The target is a nucleotidyltransferase domain-containing protein from bacteria, and the binder is a nanobody; residues are numbered sequentially along each chain.

Target sequence: MAVQERRGKTYPIRFTTEEALSRILPLLEQDRRIENAYLFGSRTRKTGHSADIDIAISTVQNFSWEDYYPLYGKLSKILHSDRIDLVWMNEADPILCFEIFKNGKILFYRDPDRLNDFELKYKKRYYDYVLYLNKRRRNREVGL

Starting binder sequence: EVQLVESGGGLVQAGGSLRLSCVASGITVEDSQLAWYRQPPGNERDWVATIVDELTLYADSVKGRFTVSRDNAKNTLYLQMNSLEPEDTATYYCWDYNNRIWGQGTLVTVSS

No laboratory measurements lie behind what follows: the structures and the binding outcomes are all computational predictions.

### T56K/L57V

If T56K/L57V went into the binder, would its complex with the target be more or less stable?

Prediction: more stable, by a plain margin. Both edits are carried forward into the reference. V57 still rests against the target's L21 and L25, as L57 did. K56, like T56, makes only marginal contact with the target's E18. Nearby, the binder's L55 shifts from the target's E18 to its L21, and the binder's D60 gains an H-bond to the target's Q30. A positive lysine near the negative E18 may help, but the edits came together, so neither can claim the gain.

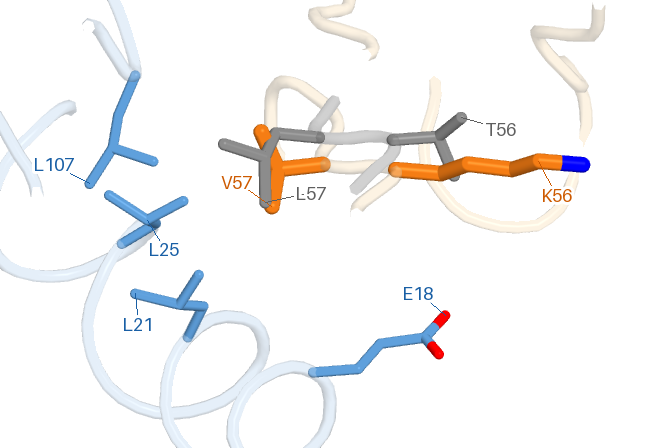
Close-up of T56K/L57V, with the old side chains gray, the new ones orange and the target's E18, L21, L25 and L107 blue. Throughout, dashed lines are the polar contacts of just the one model drawn; only those that persist from model to model count as bonds in the text.

### Q33D

Is binding better after Q33D, or not?

Prediction: not; it is much worse, and the reference stands. In the reference, the Q33 side chain lies against the target's K105 and H-bonds to the backbone of the target's I106. The model settles on no reliable placement for the mutant, so its new contacts can't be read. Aspartate could in principle attract the positive K105, yet that doesn't rescue it. A likely reason is that its side chain is shorter than glutamine's and can't do both jobs.

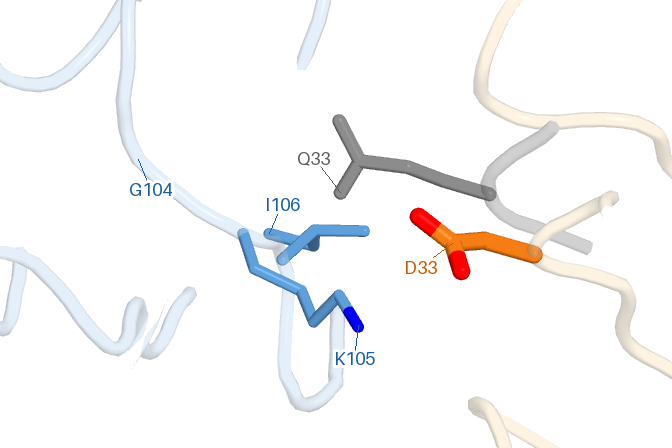
Close-up of Q33D beside the target's G104, K105 and I106.

### Q33S

So if Q33S is introduced instead, does binding go down?

Prediction: yes, it drops a long way, and Q33 stays. The same two contacts are at stake: packing against the target's K105 and the side-chain H-bond to the backbone of I106. Again the mutant has no trustworthy modelled position. Serine is uncharged but also short, so the result fits the idea that this spot needs glutamine's length as well as its polarity.

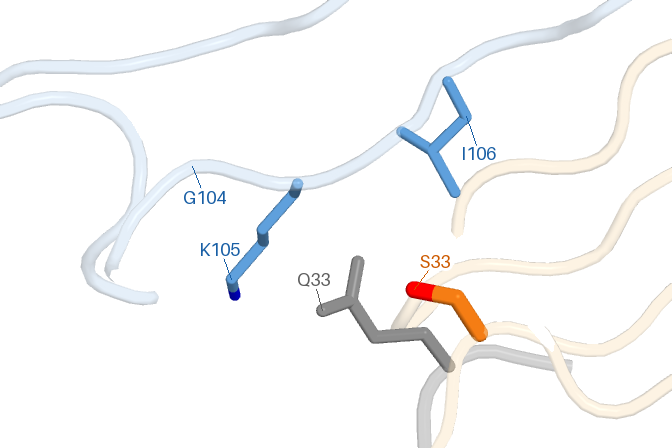
Close-up of Q33S beside the target's G104, K105 and I106.

### Y97F

Suppose Y97F were present. Would this binder become a poorer binder of the target?

Prediction: yes, a plainly poorer one, so the reference keeps Y97. That tyrosine packs against the target's I106, L115 and E119, and also H-bonds to E119. The edit removes only the hydroxyl, and the mutant's pose is too uncertain to show what replaces these contacts. One inference is that a ring stripped of its hydroxyl sits badly beside the charged E119.

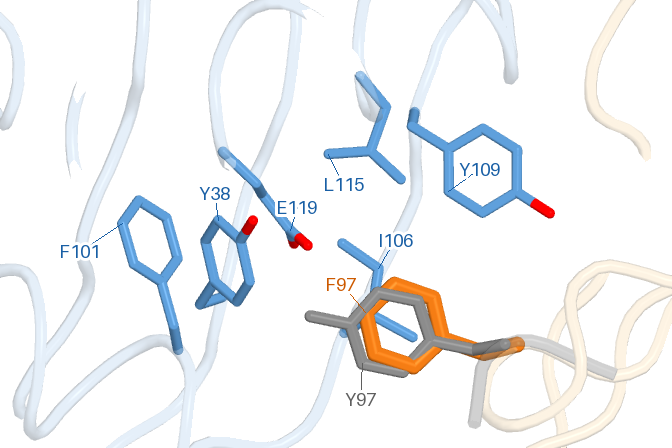
Close-up of Y97F with the target's Y38, F101, I106, Y109, L115 and E119.

### R100D

Does the R100D mutant bind the target less or more avidly than the reference?

Prediction: far less avidly; R100 is retained. R100 H-bonds to the target's N116 and forms a salt bridge with its E119, though it also lies near K123, a like charge. Aspartate reverses the sign. Its pose is unresolved, but the probable cause is repulsion where there had been attraction, with a negative side chain now facing the negative E119. Any relief near K123 doesn't make up for it.

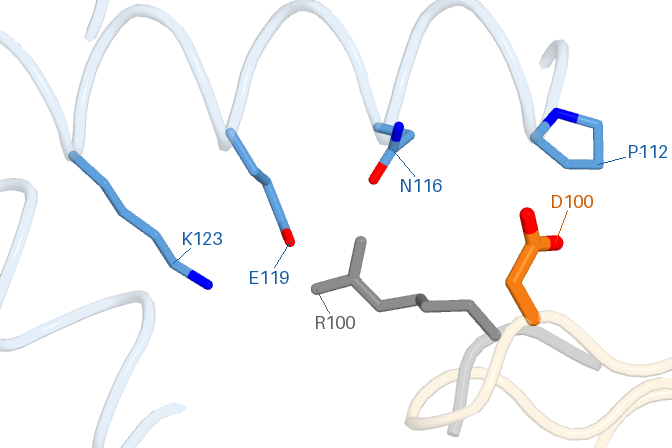
Close-up of R100D with the target's P112, N116, E119 and K123.

### W95Q

How would you classify the effect of W95Q on interface affinity: enhancing, neutral or detrimental?

Prediction: enhancing, by a plain margin, and Q95 joins the reference. W95 H-bonds to the target's Y109 and packs against Y109 and P112. Q95 keeps the H-bond and the Y109 contact but gives up P112. On paper that is a small loss, so the contacts don't explain the gain.

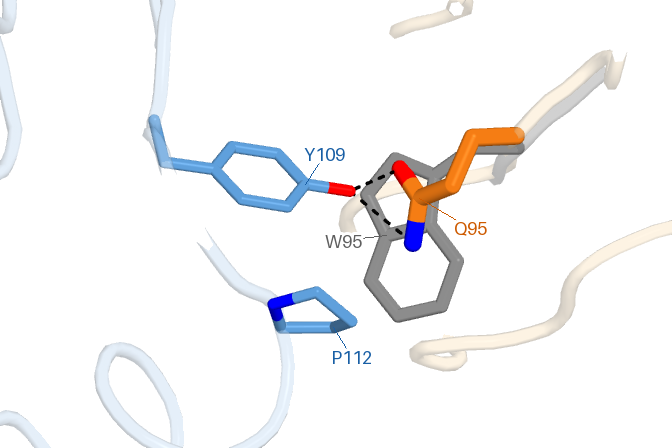
Close-up of W95Q beside the target's Y109 and P112.

### L55I/V57P

If L55I/V57P went into the binder, would the complex be more or less stable?

Prediction: less stable, plainly so, and neither edit is kept. In the reference, L55 touches the target's T17, E18 and L21, while V57 touches L21 and L25. In the mutant, I55 retains only L21 and P57 only L25. The binder's K63 also loses its side-chain H-bond to the backbone of the target's S22. Thinner packing is a reasonable explanation, though the pair can't be separated.

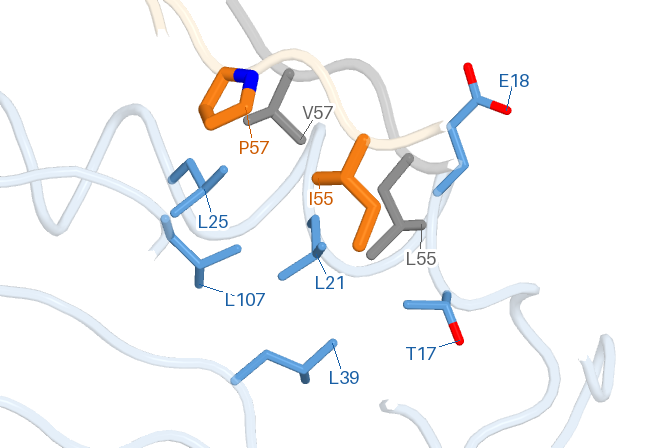
Close-up of L55I/V57P with the target's T17, E18, L21, L25, L39 and L107.

### R100K

Is binding better after R100K, or not?

Prediction: not better; about the same, so the reference keeps R100. K100 holds on to the salt bridge with the target's E119 and the packing against L115, but loses contact with N116, including the H-bond. Since both residues are positively charged, the charge pairing with E119 probably matters more here than the link to N116.

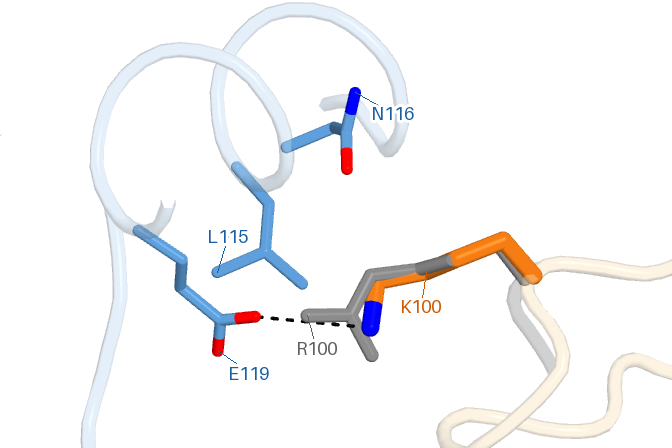
Close-up of R100K with the target's L115, N116 and E119.

### Q95W/Y97L/N98G

So if Q95W/Y97L/N98G is introduced, does binding go down?

Prediction: no, it goes up, plainly. All three edits enter the reference, which returns position 95 to tryptophan. W95 regains the target's P112 and still packs against Y109, though its H-bond to Y109 is absent from this model. L97 gives up the target's L115 and E119, keeps I106 and Y109, and makes a backbone H-bond to Y109. G98 only grazes I106, where N98 had no steady contact.

Elsewhere, the binder's K56 gains a backbone H-bond to the target's E18. A nonpolar leucine no longer placed against charged E119 may be part of the benefit, but three edits share the result.

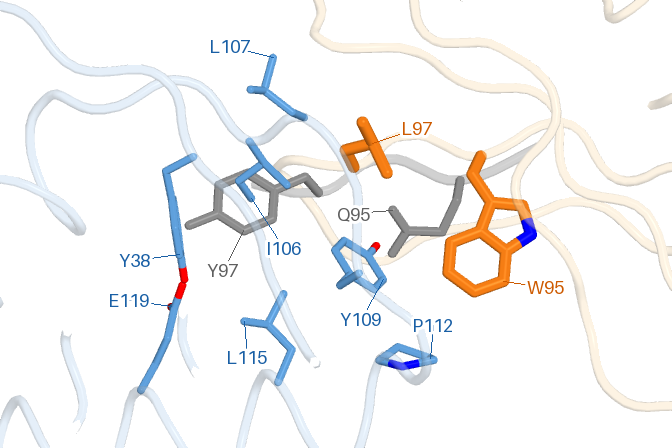
Close-up of Q95W and Y97L with the target's Y38, I106, L107, Y109, P112, L115 and E119.

### L97F

Suppose L97F were present. Would this binder become a poorer binder of the target?

Prediction: yes, a much poorer one, and L97 remains. L97 lies against the target's I106 and Y109, with its backbone H-bonded to Y109. The model can't place the mutant dependably. Phenylalanine is nonpolar too, so greasiness alone isn't enough; its bulkier ring may not suit the space leucine fills.

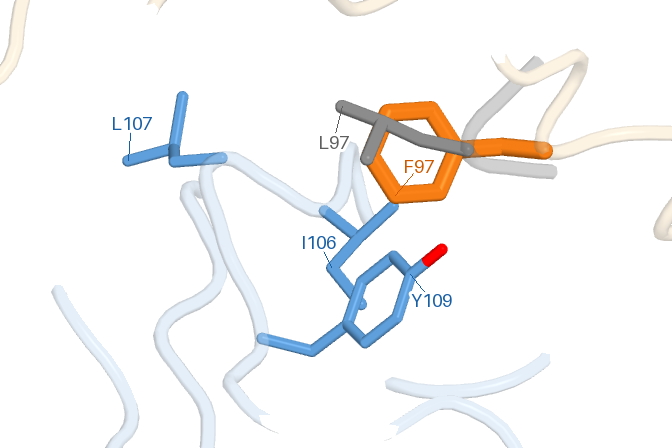
Close-up of L97F beside the target's I106, L107 and Y109.

### D53L/D96W/R100L

Does the D53L/D96W/R100L mutant bind the target less or more avidly than the reference?

Prediction: far less avidly, and nothing is carried forward. D53 forms a salt bridge with the target's K105, and R100 forms one with its E119. D96 has only slight contact with the target's Y109. The mutant's arrangement is unresolved, but swapping two paired charges for leucines plausibly costs both attractions. The trial can't say which edit hurts most.

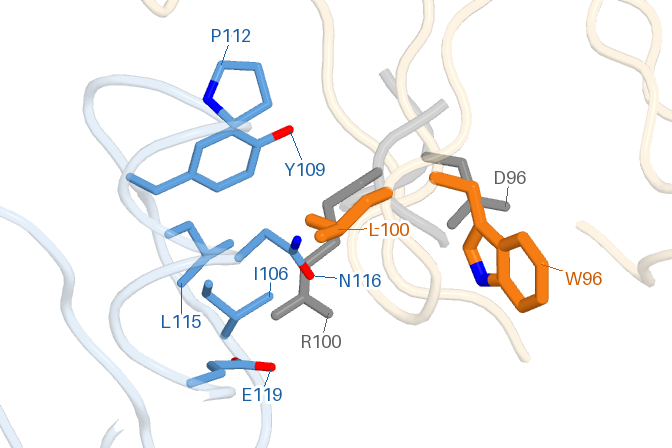
Close-up of D96W and R100L with the target's I106, Y109, P112, L115, N116 and E119.

### D53E/L55Y/L97I

How would you classify the effect of D53E/L55Y/L97I on interface affinity: enhancing, neutral or detrimental?

Prediction: detrimental, strongly, so the reference is unchanged. It has D53 paired with the target's K105, L55 against T17 and E18, and L97 against I106 and Y109. No firm pose emerges for the mutant. Glutamate keeps the negative charge at 53, so lost charge can't be the reason. Altered side-chain size and shape at three contacting positions is a better guess, with no way to divide the blame.

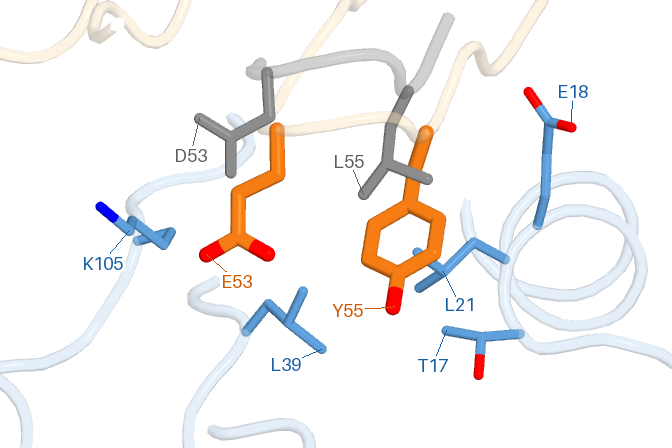
Close-up of D53E and L55Y with the target's T17, E18, L21, L39 and K105.

### V52P/L97K/R100S

If V52P/L97K/R100S went into the binder, would the complex be more or less stable?

Prediction: much less stable, and all three edits are dropped. V52 packs against the target's K105, L97 against I106 and Y109, and R100 pairs with E119 while H-bonding to N116. The mutant's contacts are not reliably modelled. Serine carries no charge to pair with E119, which may contribute, but the other two edits could matter as much.

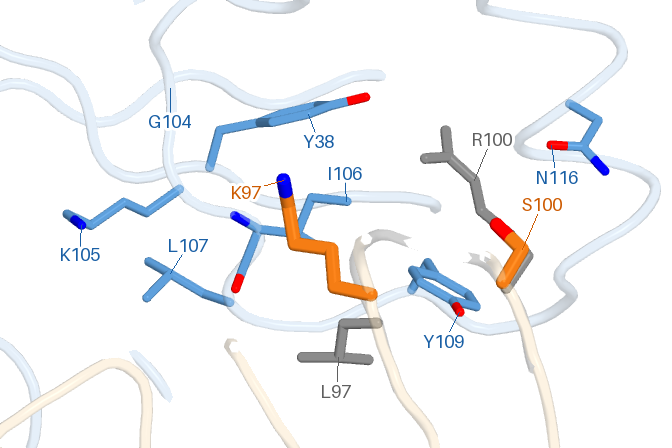
Close-up of L97K and R100S, laid onto the earlier design's pose, with the target's Y38, G104, K105, I106, L107, Y109 and N116.

### D53E/L55S/R100Y

Is binding better after D53E/L55S/R100Y, or not?

Prediction: not; it's far worse, and the reference holds. The contacts at risk are D53 with the target's K105, L55 with T17 and E18, and R100 with P112, L115, N116 and E119. The new pose is again undetermined. Tyrosine can pack and H-bond but lacks arginine's positive charge, a likely handicap opposite E119. The edits at 53 and 55 may also contribute.

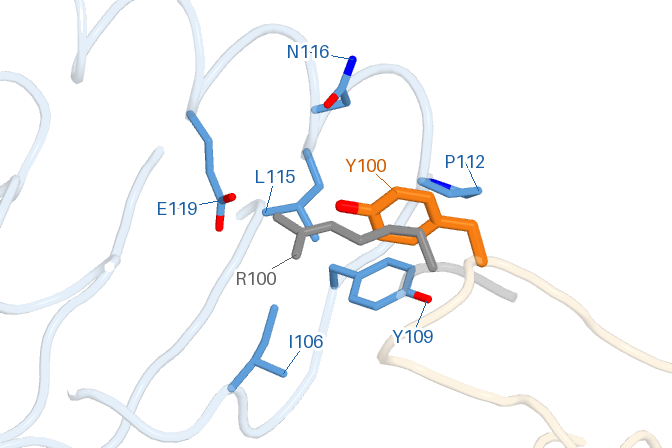
Close-up of R100Y with the target's I106, Y109, P112, L115, N116 and E119.

### G98R

So if G98R is introduced, does binding go down?

Prediction: no, it goes up, plainly, and R98 enters the reference. G98 merely grazed the target's I106. The R98 side chain packs against I106 and H-bonds to the backbone of the target's F101 and G104. The binder's D60 loses its H-bond to the target's Q30. The likeliest reason for the gain is that a long, polar side chain now makes contacts glycine had no side chain to make.

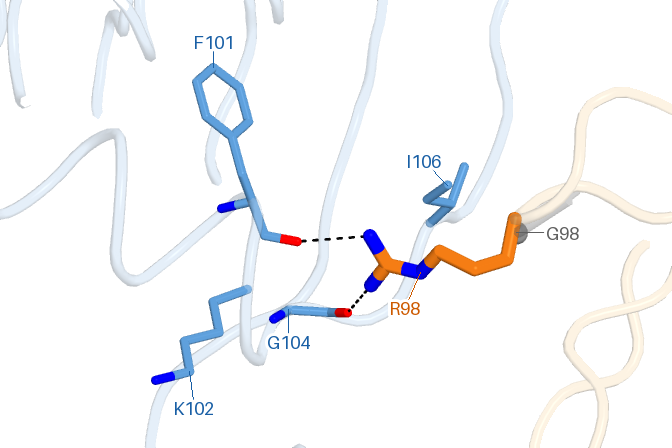
Close-up of G98R with the target's F101, K102, G104 and I106.

### The overall best

The best design is the last reference. Relative to the start it carries T56K/L57V/Y97L/N98R, with W95 back in its original form, and it is predicted to bind far better than the starting binder.

Final binder sequence: EVQLVESGGGLVQAGGSLRLSCVASGITVEDSQLAWYRQPPGNERDWVATIVDELKVYADSVKGRFTVSRDNAKNTLYLQMNSLEPEDTATYYCWDLRNRIWGQGTLVTVSS

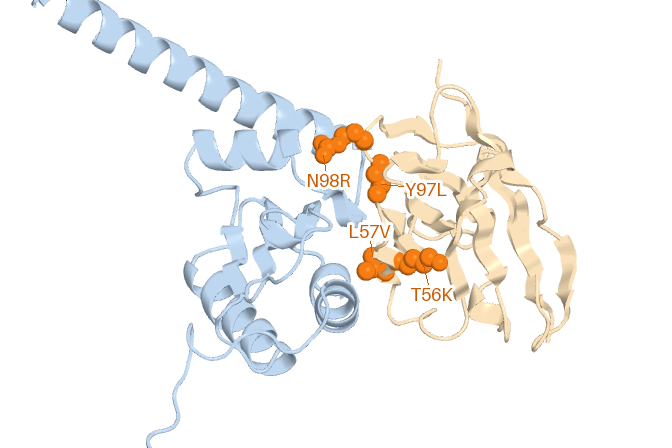
The whole final complex, with the target pale blue, the binder pale orange and the side chains that differ from the start shown as orange spheres.

### What this target wants from a binder

The predictions favor glutamine at binder position 33, where a side chain of some length and polarity meets the target's K105 and the backbone of I106; aspartate and serine each fail there alone.

Position 100 wants a positive charge facing the target's E119. Arginine and lysine come out about equal, while aspartate is much worse. Leucine, serine and tyrosine appear only in failing groups, which agrees but doesn't prove the point.

Position 97 favors leucine against the target's I106 and Y109 in the final setting. Tyrosine served in the earlier one, and phenylalanine fails in both. Isoleucine and lysine are doubtful, having been tried only in groups. Next to it, arginine at 98 is favored for reaching the target's backbone. Position 95 is more forgiving: tryptophan and glutamine both appear in improved designs.

On the target's helical side, leucine at 55 and valine at 57 provide nonpolar packing, and lysine at 56 sits well near E18, though its own share of the gain is unknown. Keeping D53 opposite K105 is prudent, but no edit there was tested alone.

Above all, avoid putting a negative charge opposite E119, shortening Q33, or disturbing several contacting positions at once.